# Shaping a minibinder for ATP synthase subunit delta

The target is ATP synthase subunit delta from a Rhodospirillaceae bacterium.

Target sequence: MAEGAIGISGLAGRYATALFELARDKDEISSTESDLLALGTALESSRDLSRLINSPAIAREQQARAMGVVAEKMSLNTLTKNFLGLLARNRRLFALEQIVRAFTELSTHERGETTVEVVSAMPLSDMQLSDIALQLREAAGRKVIVRSRVDGSLLGGLIVKIGSRMIDNSLSNKLERMKLAMKGIG

Starting binder: DDEDDDLADLAELAKEWSEFWIEEIKDSSDGDDDEDKEMQLELFKAFKKKFRREFKKLKLLKK

Here is the predicted structure of the unmutated complex.
């Protein structure tokens, strides 16, 4: 079964799947994905936008108009603009972040790619990132898109997230070393 | 490989998603923006096309 596309069974998955198929029919998957990624970034960086989509005090017609202004300022394509208006009027804007994530997963699956997020305690150089991407591509047997993020709270090592699965090598290595030390004592 | 279970699962999902979209269309309210109605119908048509394609894939895999 197509686990990625159909396995996203919530409200966000249903909207994302329908939008993805519509974007495919219009040959706009790439531009729509770019628009949605820009929206996701804006949601993370703007409290005003986050309040706009989550506030129950804002009438849905006002949400739709405000999202129209946002869409114009961001130069979103017509499909994305119309989609945002519909979400506002159906009172579904709260799901926008989940919809962005679901659409991105559908798009990467369509391209035969795997997205990997690498979280490290210190910034990785471009050479380190290229080496990681090459090694992961060889292990996965498919193209890998590596995104890097710095989290200073990590004690060391790397967290590698593949699709919706997280791999925490720093924690796993610590647990494995602790198990070996306990066997040696006991 | 449980091909018959996969077909039954897909049919159940198609039914659930059809009911979901029918309710969304009804809730988009009469007399409102024609652009919203058109967008809603386009999403519904795209959903149907997705499931037709998935059913075809499962039939091709039955060998």
């Amino acid at each position: 079964m197509a686990e990625g596309a159909i396995g996203i069974s919530g409200l966000a998955g249903r909207y994302a799947t329908a939008l993805f198929e519509l974007a495919r029919d219009k040959d706009e998957i790439s531009s729509t994905e770019s628009d949605l990624l820009a929206l996701g970034t804006a949601l993370e960086s703007s409290r005003d936008l986050s309040r706009l989509i989550n506030s129950p005090a804002i009438a849905r017609e006002q949400q739709a108009r405000a999202m129209g202004v946002v869409a114009e300022k961001m130069s979103l394509n017509t499909l994305t603009k119309n989609f945002l208006g519909l979400l506002a009027r159906n009172r579904r804007l709260f799901a926008l972040e989940q919809i962005v994530r679901a659409f991105t997963e559908l798009s990467t699956h369509e391209r035969g790619e795997t997205t990997v997020e690498v979280v490290s305690a210190m910034p990785l150089s471009d050479m380190q990132l290229s080496d990681i991407a090459l090694q992961l591509r060889e292990a996965a047997g498919r193209k890998v898109i590596v995104r890097s993020r710095v989290d200073g709270s990590l004690l060391g090592g790397l967290i590698v997230k593949i699709g919706s699965r997280m791999i925490d090598n720093s924690l796993s290595n610590k647990l494995e070393r602790m198990k070996l030390a306990m066997k040696g004592i006991g | 490989d449980d091909e018959d279970d996969d077909l039954a699962d897909l049919a159940e999902l198609a039914k659930e998603w059809s009911e979901f979209w029918i309710e969304e269309i009804k809730d988009s309210s009469d007399g409102d923006d024609d652009e919203d109605k058109e967008m809603q119908l386009e999403l519904f048509k795209a959903f149907k096309k997705k499931f037709r394609r998935e059913f075809k894939k499962l039939k091709l895999l039955k060998k």

Every structure and every change in binding described here is a computed prediction, with no measurement behind it.

## Along the binder's two helices

What does Phe20→Met do in the binder's first helix?

Prediction: The swap is expected to hurt. Phe20 lies against the target's Leu11, Arg14 and Tyr15, whereas the methionine version cannot be placed reliably on the target. A flexible chain may be a poor substitute for a broad ring here. The starting binder remains the working design.

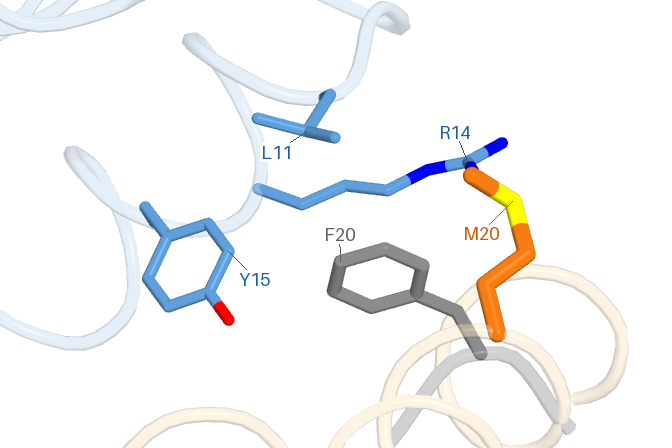
Phe20→Met, with the old side chain in gray, the new one in orange and the target's Leu11, Arg14 and Tyr15 in blue. Dashes in these pictures mark polar contacts in a single prediction; the text counts only contacts that most of the models share.

How about Lys49→His + Arg53→Gln in the second helix?

Prediction: This candidate is a poorer predicted binder and is dropped. Lys49 and Arg53 form salt bridges with the target's Asp25 and Glu21, respectively. After the swaps, no dependable complex emerges. Losing positive charge beside these acidic residues is a plausible cause, though neither swap can be blamed alone.

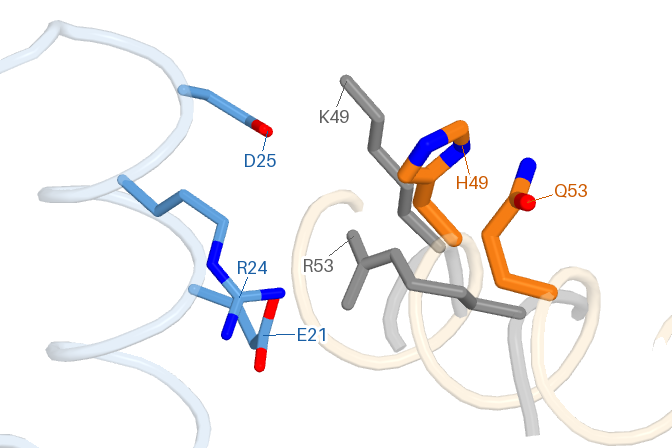
Lys49→His + Arg53→Gln near the target's Glu21, Arg24 and Asp25.

What follows from Glu16→Trp in the first helix?

Prediction: The effect is strongly negative, and glutamate stays. Glu16 only grazes the target's Arg14, and the tryptophan version has no clear binding position. Added bulk or lost negative charge could matter, but such a light contact does not explain so large a setback.

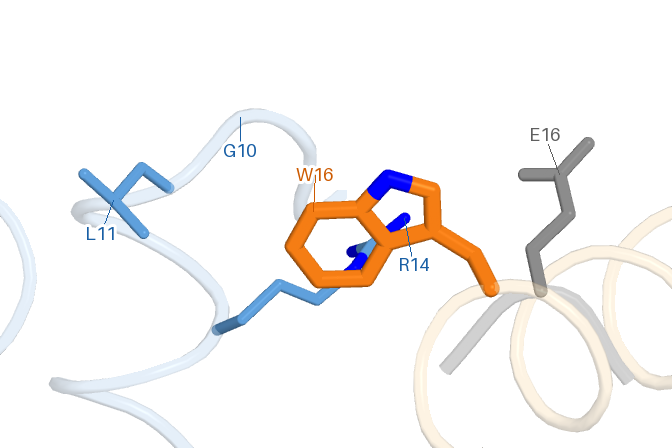
Glu16→Trp beside the target's Gly10, Leu11 and Arg14.

## Around the target's Leu86 and Arg89

What happens with Asp36→His + Lys49→Arg, both in the second helix?

Prediction: The pair is expected to help, and it enters the working design. His36 gives up aspartate's salt bridge to the target's Arg89 but rests against that residue and Gly85. Arg49 preserves the bridge to the target's Asp25, which the binder's Arg53 now also reaches. Either swap, or both, could account for the gain.

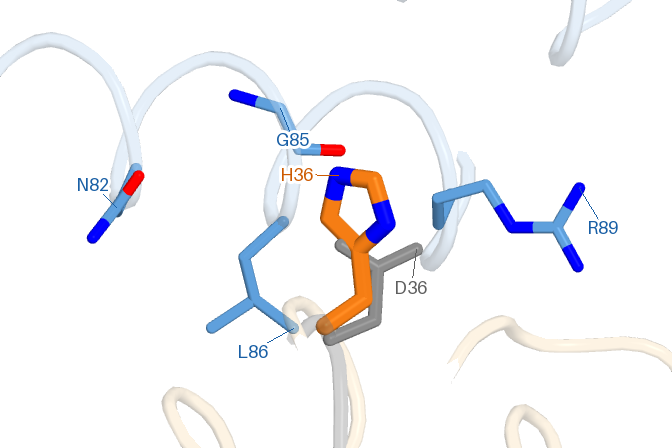
Asp36→His with the target's Asn82, Gly85, Leu86 and Arg89.

Where does Gly31→Asn + His36→Ser lead?

Prediction: It gives a better predicted binder, so both swaps carry forward. Ser36 loses histidine's contact with the target's Gly85 but hydrogen-bonds to Arg89. In the binder's loop, Gly31 has no lasting partner, while Asn31 brushes the target's Arg60, Glu61 and Arg89. Small polar groups may suit this charged patch, though their contributions cannot be separated.

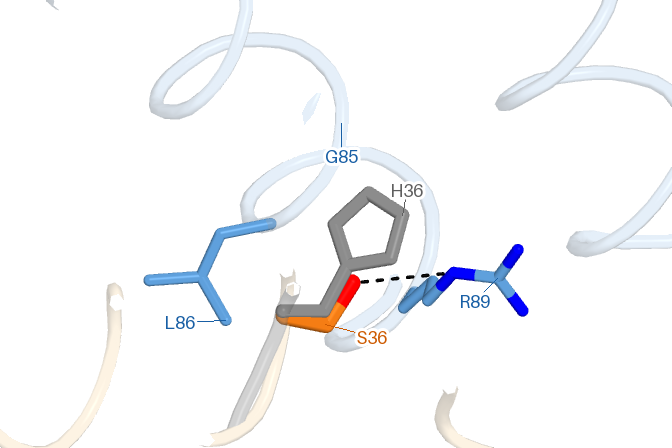
His36→Ser beside the target's Gly85, Leu86 and Arg89.

Does Leu43→Ile, midway along the second helix, make a difference?

Prediction: The effect is negative, and leucine is retained. Leu43 nestles among the target's Tyr15, Ala18, Leu19, Phe83 and Leu86, of which isoleucine keeps only Ala18. The binder's Met39, Gln40 and Glu42 lose contacts too. Isoleucine is just as large but branches nearer the backbone, which suggests that this pocket selects for shape.

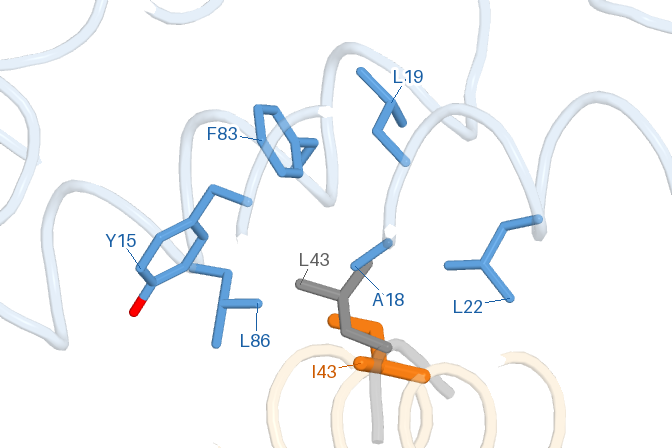
Leu43→Ile among the target's Tyr15, Ala18, Leu19, Leu22, Phe83 and Leu86.

One helical turn away, how does Gln40→Thr fare?

Prediction: This swap is expected to hurt and is left behind. Gln40 leans on the target's Leu86 and hydrogen-bonds to Asn90, while threonine scarcely reaches either. The shorter side chain probably leaves a gap, and a new salt bridge from the binder's Asp27 to the target's Arg92 does not compensate.

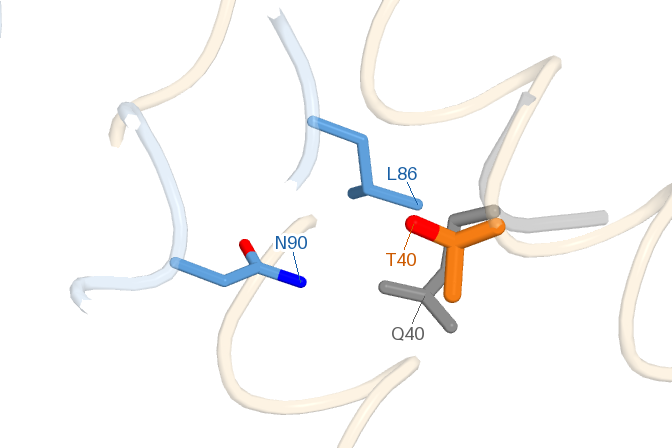
Gln40→Thr opposite the target's Leu86 and Asn90.

## The binder's contact face and tail

What do Ala46→Gly + Glu54→Pro do in the second helix?

Prediction: The pair is expected to hurt a great deal, and the working design is unchanged. Ala46 tucks against the target's Ala18, Glu21 and Leu22, while Glu54 has no consistent partner on the target. With both swaps, the binder cannot be positioned with any certainty. Glycine removes alanine's methyl group, and both glycine and proline tend to destabilize helices, so lost packing or a disrupted helix could be responsible. This candidate does not separate the two swaps.

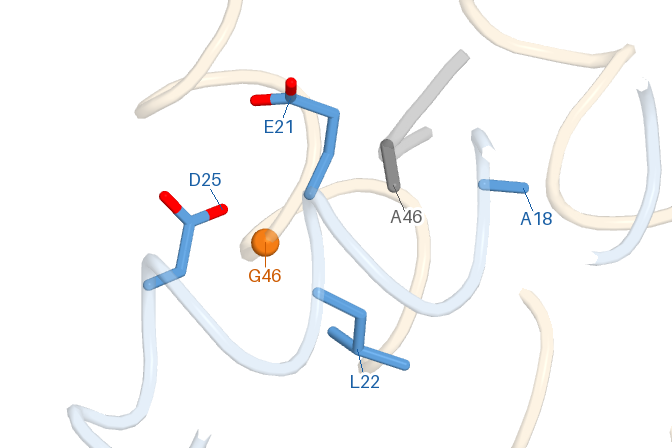
Ala46→Gly beside the target's Ala18, Glu21, Leu22 and Asp25.

What comes of Leu60→Ile, near the binder's C-terminus?

Prediction: Binding is expected to stay about the same. Neither side chain makes sustained contact with the target, which probably explains why the exchange that matters at position 43 passes unnoticed here. The working design keeps Leu60.

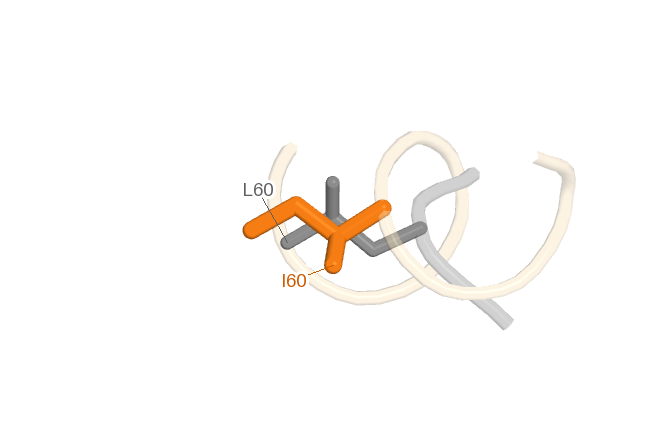
Leu60→Ile, with no target residue close enough to be drawn.

Back at the interface, what does Gln40→Leu bring?

Prediction: The effect is positive, and Leu40 joins the working design. Leucine gives up the hydrogen bond to the target's Asn90 but stays against Leu86, which the binder's Ser36 now touches too. The binder's Asp27 also pairs with the target's Arg92, although it does so with threonine as well. Taken together, the swaps here suggest that reaching Leu86 with a nonpolar surface matters more than the hydrogen bond.

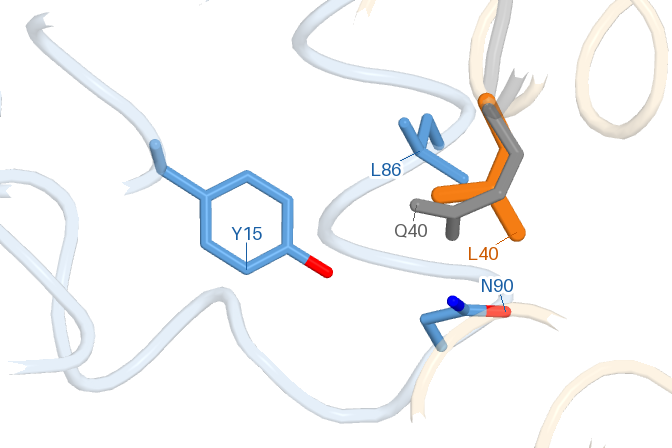
Gln40→Leu with the target's Tyr15, Leu86 and Asn90.

How does the first helix respond to Trp17→Phe?

Prediction: The result is a poorer predicted binder, so tryptophan stays. Trp17 spans the target's Arg14 and Thr17, while phenylalanine touches only Arg14. The larger ring system seems to cover surface that the smaller one leaves bare.

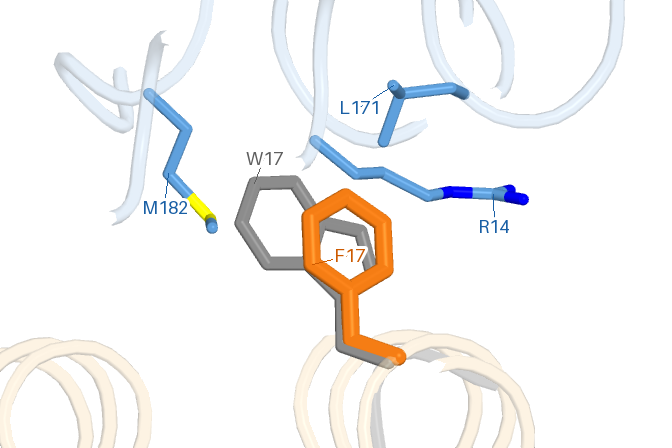
Trp17→Phe with the target's Arg14, Leu171 and Met182.

What about Met39→Glu in the second helix?

Prediction: It is expected to hurt badly and is discarded. Met39 sits among the target's Leu22, Leu79, Asn82, Phe83 and Leu86. Glutamate retains only Leu86 from this set and forms a salt bridge with the target's Arg89. The binder shifts, and its Asp30 and Asp27 lose their bridges to the target's Arg60 and Arg92, respectively. A charge is probably unwelcome in this largely hydrophobic pocket.

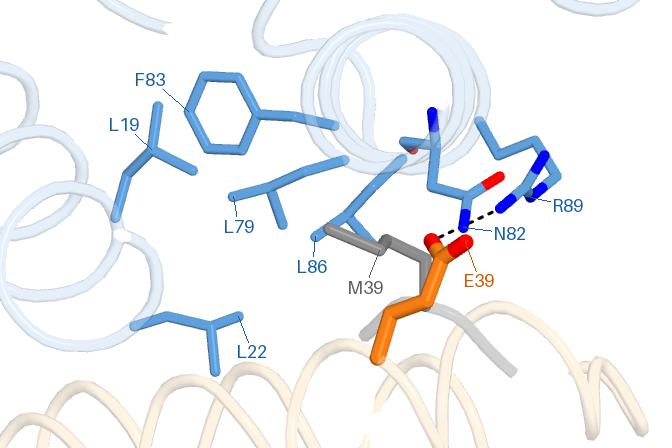
Met39→Glu amid the target's Leu22, Leu79, Asn82, Phe83, Leu86 and Arg89.

## Charged edges and the hydrophobic centre

What changes with Asp27→Ile, where the first helix approaches the loop?

Prediction: The effect is roughly neutral, and the working design keeps Asp27. Isoleucine trades the salt bridge with the target's Arg92 for contact with Asn90, to which the binder's Glu24 now also hydrogen-bonds. The gains and losses may cancel, or the bridge may simply contribute little.

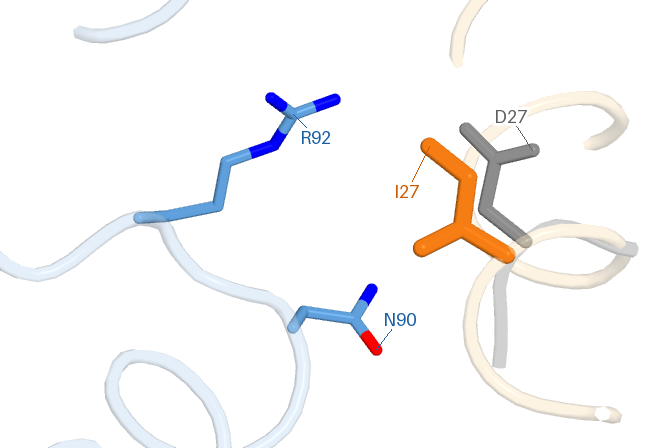
Asp27→Ile near the target's Asn90 and Arg92.

How do Met39→His + Leu40→Ser perform together?

Prediction: This candidate is a far poorer predicted binder and goes no further. Met39 fills its pocket and Leu40 covers the target's Leu86, but with both replaced, the binder's placement becomes uncertain. Lost hydrophobic packing would fit the other results at these positions, though each swap's share is unknown.

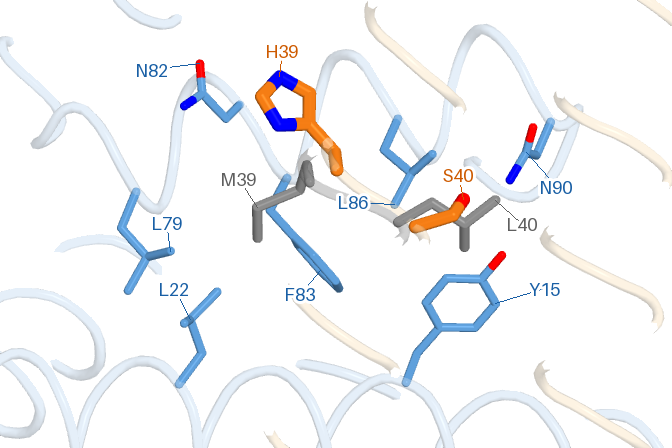
Met39→His + Leu40→Ser with the target's Leu22, Leu79, Phe83, Leu86 and Asn90.

What does Arg49→Phe do farther along that helix?

Prediction: The effect is negative, so arginine remains. Arg49 lies against the target's Asp25 and forms a salt bridge with it, whereas phenylalanine finds no regular partner. As with the earlier histidine candidate, the result suggests a preference for positive charge here.

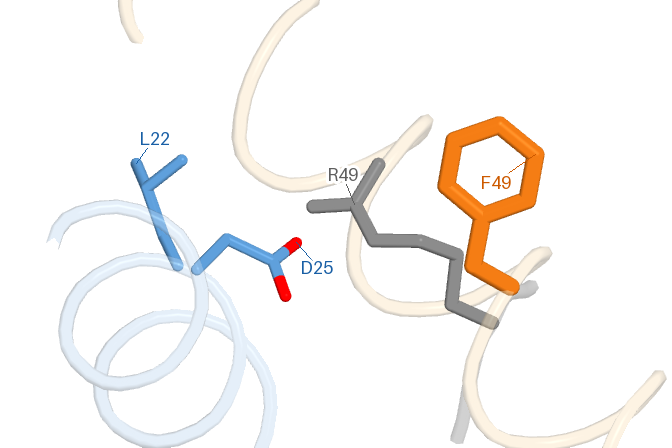
Arg49→Phe near the target's Leu22 and Asp25.

What is the effect of Phe47→Val, also in the second helix?

Prediction: The swap is expected to help, and the working design adopts it. Phe47 only skims the target's Ala18, while valine settles against it. In the first helix, Leu10, Leu13 and Trp17 gain contacts with the target's Ile6, Glu3 and Gly7, respectively, although the binder's Arg49 and Lys50 lose some packing. The smaller side chain may let the helices sit more comfortably on the target.

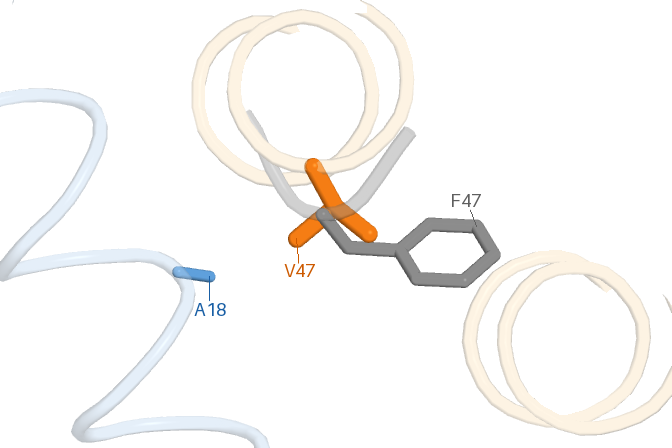
Phe47→Val facing the target's Ala18.

## What this target wants from a binder

The best design overall carries Gly31→Asn + Asp36→Ser + Gln40→Leu + Phe47→Val + Lys49→Arg. It is a far better predicted binder than the start, and its interface is modelled with confidence.

Final binder: DDEDDDLADLAELAKEWSEFWIEEIKDSSDNDDDESKEMLLELFKAVKRKFRREFKKLKLLKK

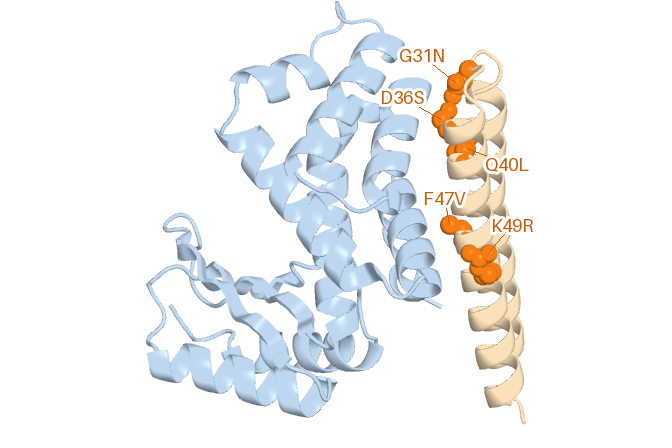
The whole final complex, with the target in pale blue, the binder in pale orange and the side chains that differ from the start as orange spheres.

The predictions favor a carefully shaped hydrophobic centre on the binder's second helix. Met39 and Leu43 fit the surface around the target's Phe83, Leu40 reaches the target's Leu86, and a compact Val47 meets the target's Ala18. On the first helix, they favor large aromatics, Trp17 and Phe20, around the target's Arg14.

At the edges, they favor positive charge at binder position 49, and probably 53, facing the target's Asp25 and Glu21. The small polar residues Asn31 and Ser36 do well near the target's Arg89, though the evidence covers them only as a pair. Binder positions 27 and 60 both tolerate isoleucine.

The predictions argue against negative charge at binder position 39, short polar side chains at 40, branching next to the backbone at 43, the pairing of glycine at 46 with proline at 54, and bulky aromatics at 16, 47 or 49. Across these candidates, a close nonpolar fit in the centre appears to count for more than an extra salt bridge or hydrogen bond.